# Designing a minibinder against ribosomal protein bS6

The target was bS6, a protein of the small ribosomal subunit, from an unclassified Hydrogenobaculum.

Target sequence: MSSKHYRAQRMYESVVVFKPTLTEDEYNTKLNEVKDFIAKKGGNIVHEEDWGTKNLAYKISGFGHGRYHFFKIFSTNPQLPNDLDFYYKINEDVIRWLNILSKETNEEKVSQ

Starting binder, a helical design of 67 residues: SEEEREIRELYQAFYRLVRQRRSREVKKREVDRLYNRAKEIRDRYGLKDYGQREMLQKIEIFVDILQ

Predicted starting complex, target first:
Amino acid sequence: MSSKHYRAQRMYESVVVFKPTLTEDEYNTKLNEVKDFIAKKGGNIVHEEDWGTKNLAYKISGFGHGRYHFFKIFSTNPQLPNDLDFYYKINEDVIRWLNILSKETNEEKVSQ
Amino acid sequence: SEEEREIRELYQAFYRLVRQRRSREVKKREVDRLYNRAKEIRDRYGLKDYGQREMLQKIEIFVDILQ
Repeated sequence: MSSKHYRAQRMYESVVVFKPTLTEDEYNTKLNEVKDFIAKKGGNIVHEEDWGTKNLAYKISGFGHGRYHFFKIFSTNPQLPNDLDFYYKINEDVIRWLNILSKETNEEKVSQ
Repeated sequence: SEEEREIRELYQAFYRLVRQRRSREVKKREVDRLYNRAKEIRDRYGLKDYGQREMLQKIEIFVDILQ
């Protein structure tokens, strides 16, 4: 009997907000870099939505609006939201973000 | 601080609404009530701390999600 095949799957939802001054090409490049990072950290993007440019309720860093993108990510990496928080925090083109754990599926608990 | 606690509680309330969208309809009045609380916090405290401004902006993402 082996217990080493456990893979807790979690669903994370990630919203990233980019500076509105990015061109479409720059935006797509940055978005692809985020997707590559998610994959590198063991995330599997199962759904995404482009919410476009939206007004912010408060200006921060001089911007009154931003370009929103939404990911749903399945992963067995429990650090993924922390990894994404750090990635977004140091990215000069990201002005806001939110990473949440929206669902946790039990890994196989008992094989008997 | 009391400001941090109020923001955290509001964050958790929004987080719960976002999750619940999968199993029930989240009514506009529920979102509006929480959004009004967020505006009250902004007005009351004035967003004096950069970290608190960032936290309130994350709450604003919840409002945008639930629009």

The site lay mainly on the target's strands, where hydrophobic V15, L98 and I100 accompanied aromatic W51, Y68 and F70 and charged E13 and R96. It also included a loop carrying Y58 and I60, another carrying K103, and helical P81, N82 and D85.

All structures and outcomes here were computed predictions, untested by experiment. Each variant was built from the best design so far, the baseline, and compared with it. Substitutions always refer to the binder.

## 1. L47->F and I65->A

Loop residue L47 had no stable contact with the target, while I65, in helix 3, packed against target V15. The pair was flagged for a predicted loss of affinity and dropped. No reliable binding pose emerged. Alanine may have left a hydrophobic gap, but the two effects could not be separated.

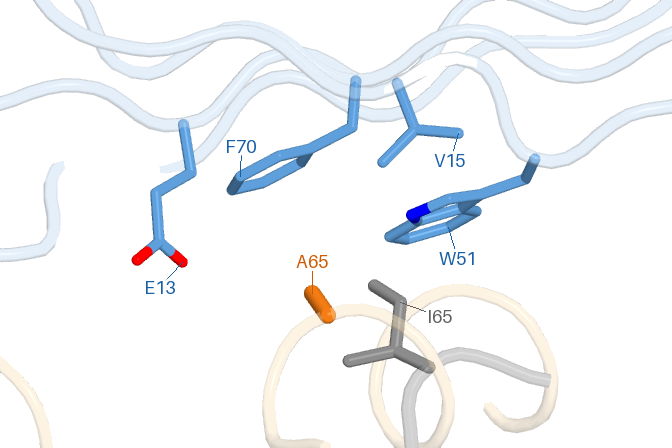
I65->A with target E13, V15, W51 and F70; close-ups show the old side chain in gray, the new in orange and the target's residues in blue. Only one of the repeated predictions is pictured each time, with dashes for its possible hydrogen bonds; the text follows the consensus of the predictions, so the two can differ.

## 2. Y50->N and E60->Y

Both positions lay in helix 3, where Y50 made no lasting contact and E60 rested against target Y58. This variant probably bound less strongly, according to the prediction, and was set aside. Its placement was uncertain. Asparagine's poor fit to helices or the loss of glutamate could have contributed.

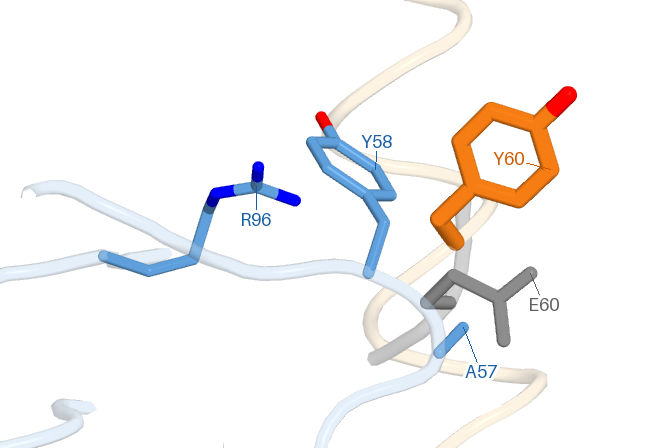
E60->Y with target A57, Y58 and R96.

## 3. E60->M

Here E60, the neighbor of target Y58, changed alone. What the substitution did, in the prediction, was reduce binding, and no dependable pose remained. Since methionine could also offer a packing surface, glutamate's charge may have mattered. The baseline kept E60.

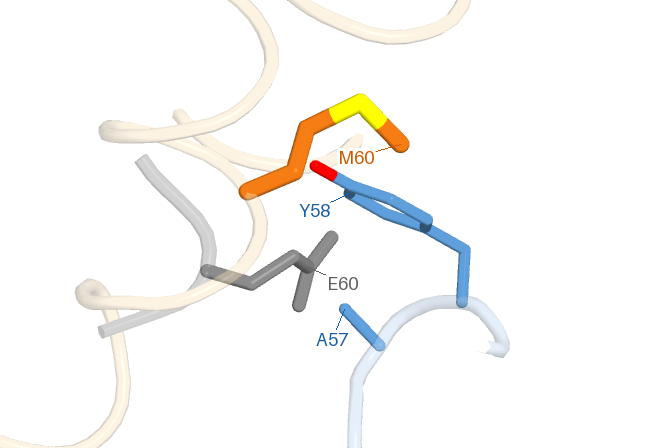
E60->M with target A57 and Y58.

## 4. R22->M and K58->N

Loop residue R22 sat near the like charge of target K72, and K58, in helix 3, packed on target L98. For this variant, the predicted strength of binding shrank, and neither substitution was kept. The binder could not be placed with confidence. Losing lysine's long aliphatic stem may have outweighed any relief from repulsion.

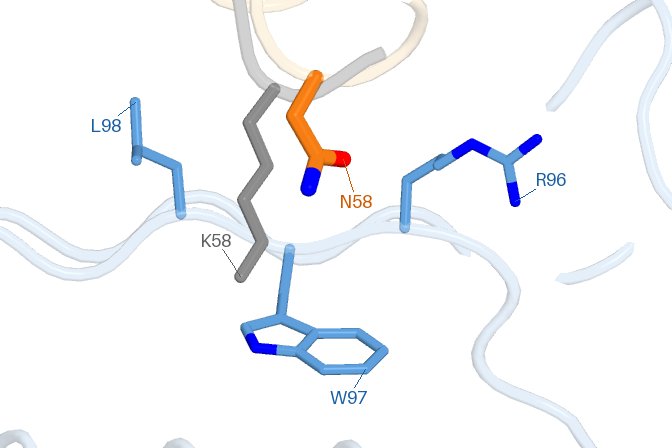
K58->N, overlaid on the earlier design's pose, with target R96, W97 and L98.

## 5. L47->I and F62->Y

L47 lacked a regular partner, and F62, in helix 3, lay against target L98. Upon these substitutions, the complex was predicted to form about as readily, so the baseline stood.

The binder shifted, bringing I47 onto target Y58 and Y62 onto target L98 and I100. Binder L56 and D64 gained packing on target Y58 and W51, respectively. However, D64 lost its hydrogen bond to target Y68, and binder Y15 lost its hold on target I100 and L101. Gains and losses apparently canceled.

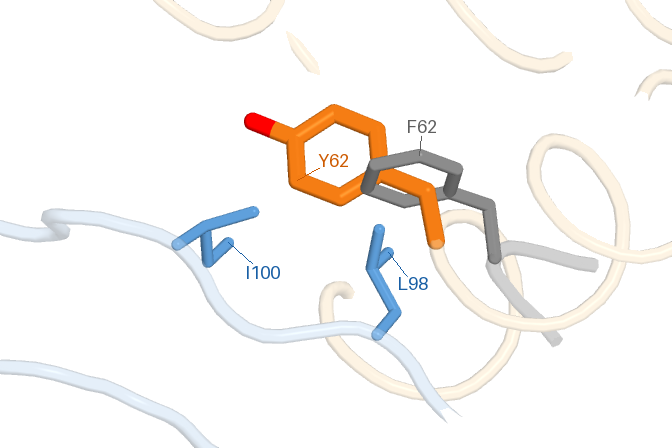
F62->Y with target L98 and I100.

## 6. F62->R

This substitution replaced only the ring that packed on target L98. The takeaway was that predicted binding deteriorated, and F62 stayed. No trustworthy pose was found. A charged, flexible arginine was probably a poor partner for this hydrophobic patch.

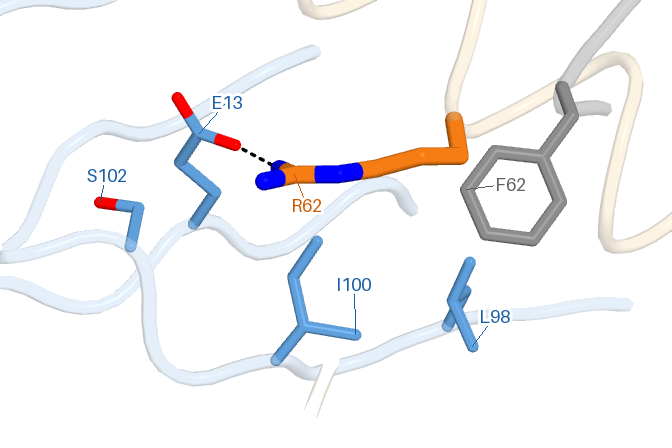
F62->R with target E13, L98, I100 and S102.

## 7. V18->H

V18, in helix 1, only grazed target I100. The substitution was flagged as making little difference to predicted affinity and was not adopted. H18 packed on target I100 and hydrogen-bonded to target E13, while binder R42 gained a hydrogen bond to target Y58. The cost of taking polar groups out of water may have offset these additions.

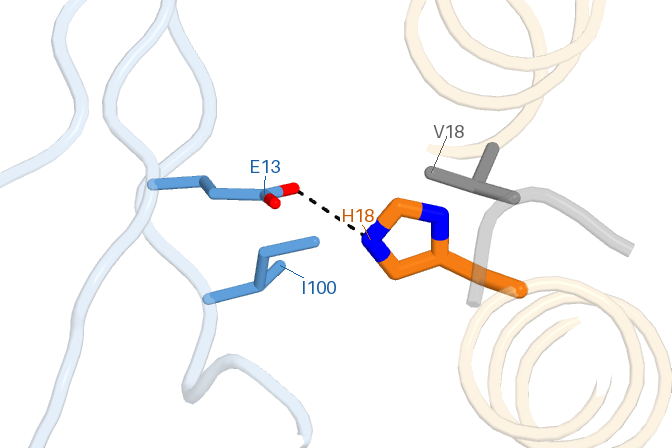
V18->H with target E13 and I100.

## 8. I61->L

I61, in helix 3, nestled against target V15, R96, W97 and L98. The variant probably bound more strongly, by the computed comparison, and became the baseline.

L61 kept those partners and also reached target Y68, although binder Y15 lost its hydrogen bond to the backbone of target L101. Leucine branches farther from the backbone than isoleucine does, which plausibly fitted this pocket better. It also tends to suit helices.

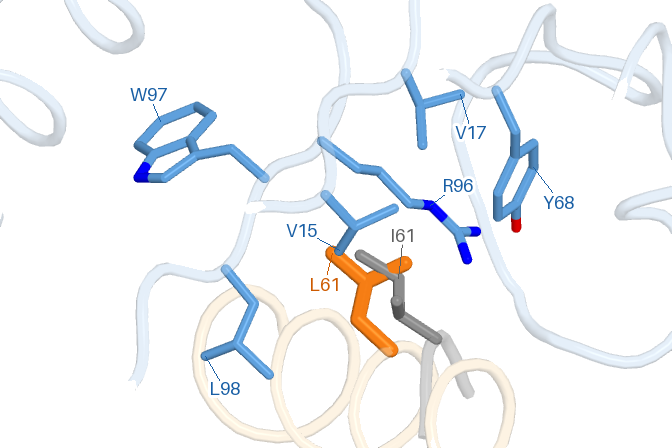
I61->L with target V15, V17, Y68, R96, W97 and L98.

## 9. R19->N and F62->H

R19, in helix 1, brushed target S102, while F62 now covered target L98 and I100. The pair's predicted effect was to reduce binding sharply, and it was discarded. No convincing pose survived. Histidine's smaller, more polar ring may have covered the patch poorly, though R19->N could share the blame.

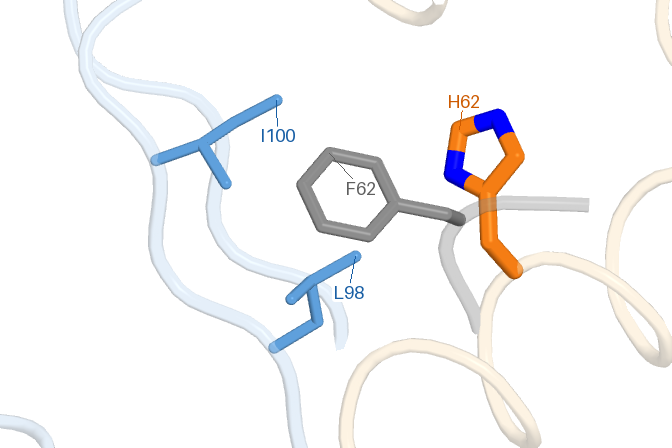
F62->H with target L98 and I100.

## 10. Y15->I and V63->A

Y15, in helix 1, packed on target I100, whereas V63, in helix 3, had no consistent target contact. Predicted binding strength shrank greatly, leaving the baseline unchanged. The variant's position on the target was unresolved. Both side chains became smaller, which may have weakened the interface or the binder's own packing.

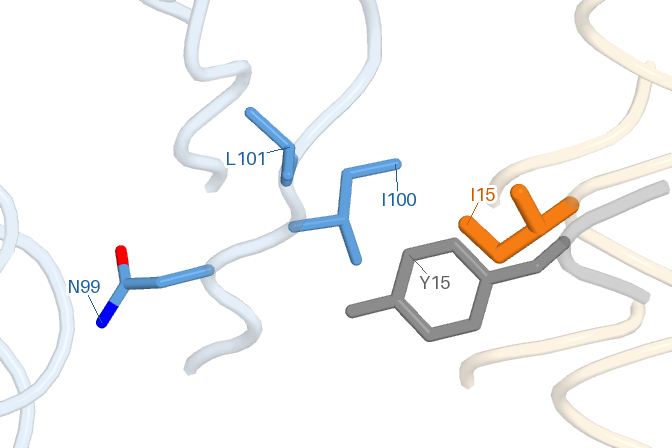
Y15->I, overlaid on the earlier design's pose, with target N99, I100 and L101.

## 11. Y15->R and L61->I

Y15 leaned on target I100, and L61 occupied the pocket of target V15, Y68, R96, W97 and L98. With these substitutions, the modelled complex formed less readily, and both were dropped. R15 merely skimmed target L101, and I61 no longer reached target Y68. This agreed with the earlier preference for leucine, although the lost tyrosine may also have counted.

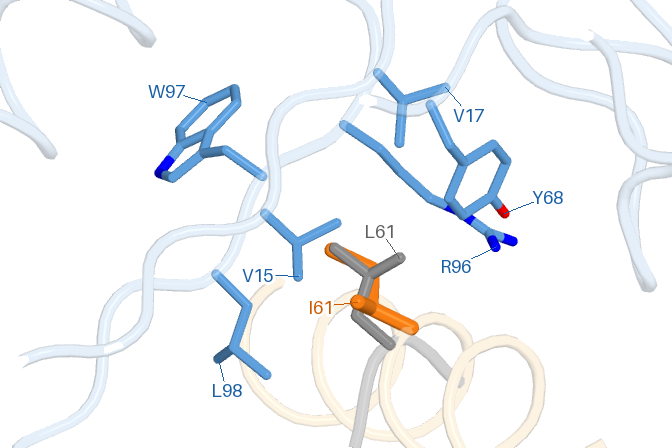
L61->I with target V15, V17, Y68, R96, W97 and L98.

## 12. E60->I and L61->Y

In this baseline E60 formed a salt bridge with target R96, beside the pocket holding binder L61. The upshot was that predicted binding deteriorated badly, so the baseline remained. No pose could be trusted. Isoleucine could not make the salt bridge, and tyrosine may have been too bulky for the pocket.

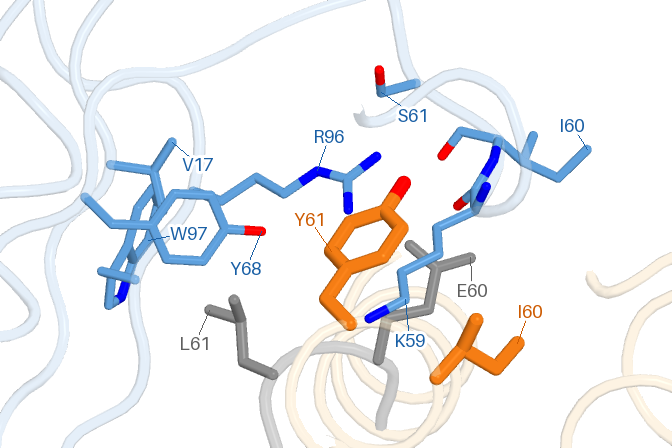
L61->Y and E60->I, overlaid on the earlier design's pose, with target V17, K59, I60, S61, Y68, R96 and W97.

## 13. R53->L and D64->M

In helix 3, R53 had no settled partner, and D64 made only glancing contact with target W51, K54 and Y68. The pair was flagged for a large predicted affinity gain and became the baseline.

L53 packed on target Y58, and M64 on target W51, K54 and Y68. Nonpolar side chains probably suited these largely aromatic surfaces better than charges did, although neither substitution was tried alone.

The binder also shifted. Its F14 met target L98, R19 met target P81, and V18 formed a backbone-to-backbone hydrogen bond with target L101. Binder Y15 left target I100, and R21 lost a salt bridge to target E13.

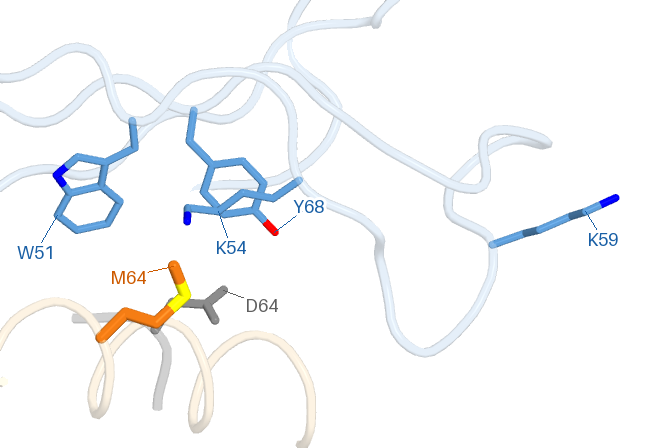
D64->M with target W51, K54, K59 and Y68.

## 14. F62->L and V63->L

F62 packed on target L98 and I100, while V63 remained without a target partner. This variant was predicted to bind far less strongly and was set aside.

L62 kept the same partners and L63 found none, but the binder moved. Its F14, V18 and R19 lost their recently gained contacts. Y15 returned to target I100, and R21 to target E13, near the like charge of target K72. An aromatic ring at 62 may have supported the baseline's pose, though V63->L could have disturbed it too.

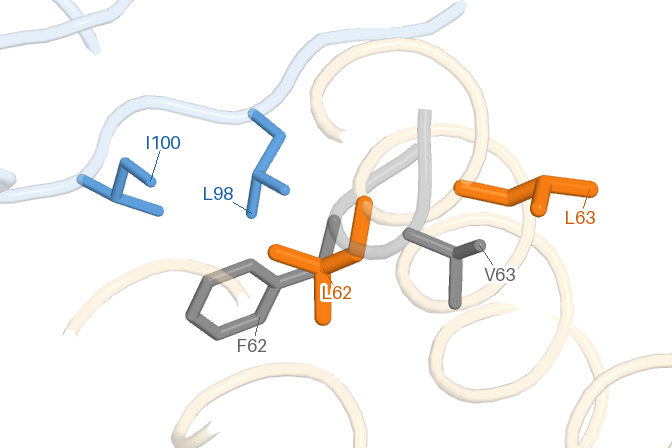
F62->L and V63->L with target L98 and I100.

## 15. R21->M and Q57->N

Loop residue R21 packed on target L101 and formed a salt bridge with target E104, but lay near positively charged target R10. Q57, in helix 3, packed on target I60 and hydrogen-bonded to target R96 and the backbone of target Y58.

What the pair did was greatly reduce predicted binding, and it was not kept. With no credible pose to inspect, the contacts could not show which substitution was responsible.

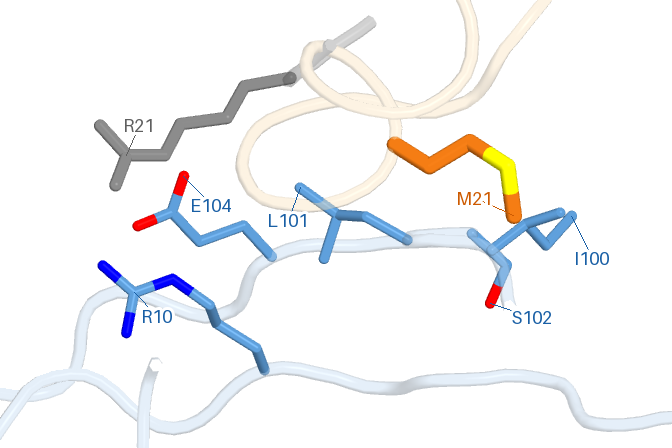
R21->M, overlaid on the earlier design's pose, with target R10, I100, L101, S102 and E104.

## 16. V18->T and R21->D

V18 packed on target I100 and shared a backbone hydrogen bond with target L101. R21 touched target L101 and E104, close to target R10. For this variant, the predicted strength of binding grew, making it the baseline.

T18, similar in shape to valine, preserved its interactions. D21 exchanged arginine's contacts for a salt bridge with target K103. A negative charge plausibly suited the neighborhood of target R10 and K103, although a contribution from threonine could not be excluded.

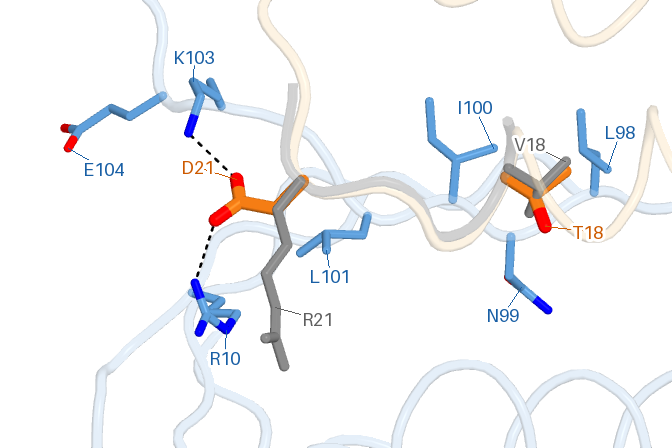
V18->T and R21->D with target R10, L98, N99, I100, L101, K103 and E104.

## 17. Q57->G

Q57 still packed on target I60 and hydrogen-bonded to target Y58 and R96. Upon its replacement, the complex was expected to form about as readily, and the baseline retained glutamine. G57 had only faint contact with target Y58 and R96. The lost interactions therefore seemed to contribute little net benefit.

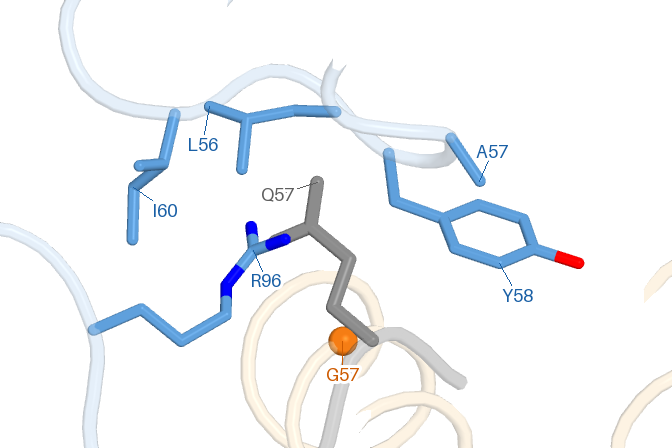
Q57->G with target L56, A57, Y58, I60 and R96.

## 18. Y50->K and Q57->G

Y50 had no persistent target contact, while Q57 engaged target Y58, I60 and R96. The takeaway was that predicted binding held roughly steady, and neither substitution was carried forward. K50 found no partner, G57 again scarcely met the target, and binder L61 added packing on target V17. Position 50 probably tolerated lysine because it lay outside the interface.

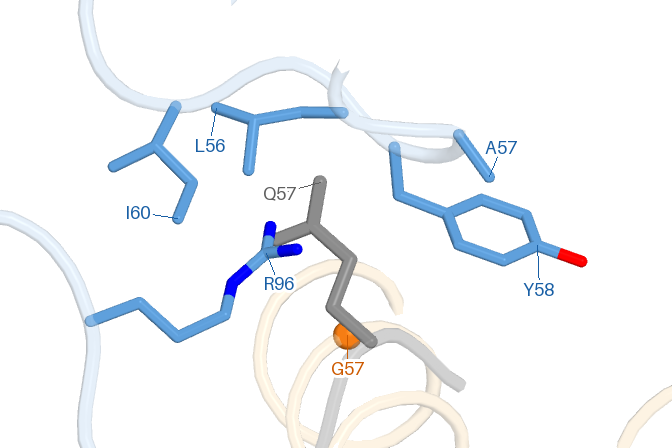
Q57->G with target L56, A57, Y58, I60 and R96.

## 19. R22->A and L56->M

Loop residue R22 lightly touched target K103, and L56, in helix 3, lightly touched target Y58. The pair was flagged as roughly neutral for predicted affinity, so the baseline stood. A22 remained marginal to target K103, and M56 made no stable contact. Both positions seemed peripheral.

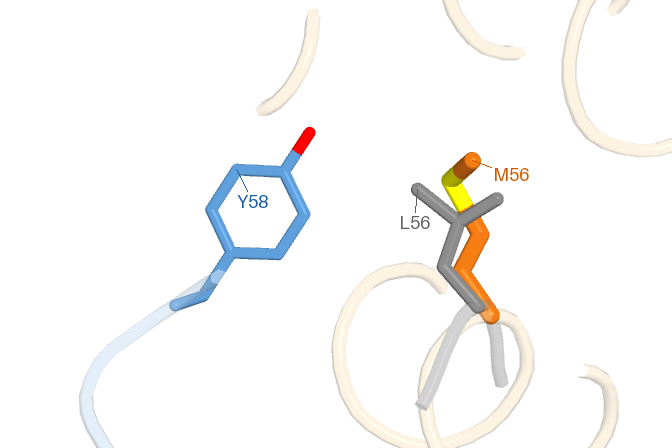
L56->M with target Y58.

## The resulting design

The best design came from variant 16 and carried V18->T, R21->D, R53->L, I61->L and D64->M. It was predicted to bind far better than the start, with a confidently modelled interface.

Final sequence: SEEEREIRELYQAFYRLTRQDRSREVKKREVDRLYNRAKEIRDRYGLKDYGQLEMLQKIELFVMILQ

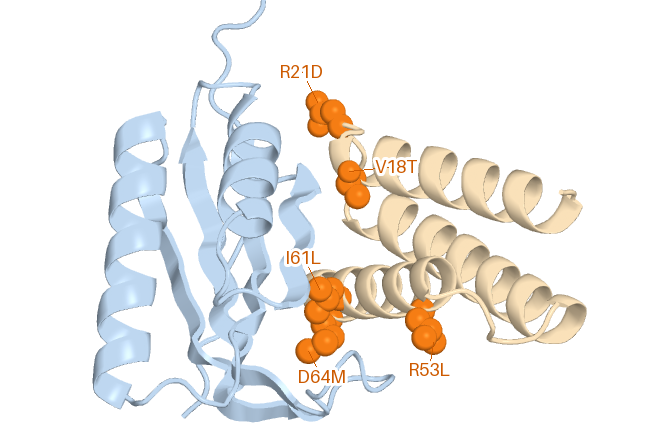
The whole final complex, with the target in pale blue, the binder in pale orange and side chains that differ from the start as orange spheres.

## What this target wants from a binder

The predictions favored a hydrophobic face on helix 3. Leucine suited position 61, in the pocket around target V15, Y68 and L98. Position 62 appeared to need a large aromatic ring over target L98 and I100, and I65 packed against target E13, V15, F70 and I100. The largest gain came jointly from L53 on target Y58 and M64 on target W51, K54 and Y68.

Helix 1 and the following loop completed the modelled interface. F14 packed on target L98, T18 held target I100 and the backbone of target L101, and R19 engaged target P81, N82, D85 and N99. The predictions also favored an acidic residue at 21, opposite target K103, at least alongside T18.

They argued against arginine at 62 and methionine in place of E60. Paired substitutions more tentatively warned against a bulky ring at 61, a smaller side chain at 62 or 65, and replacing Y15. Positions 22, 50, 56 and 57 tolerated some changes late in the series. Overall, the predictions favored well-fitted nonpolar packing with matched charges around it, while extra hydrogen bonds alone brought no clear gain.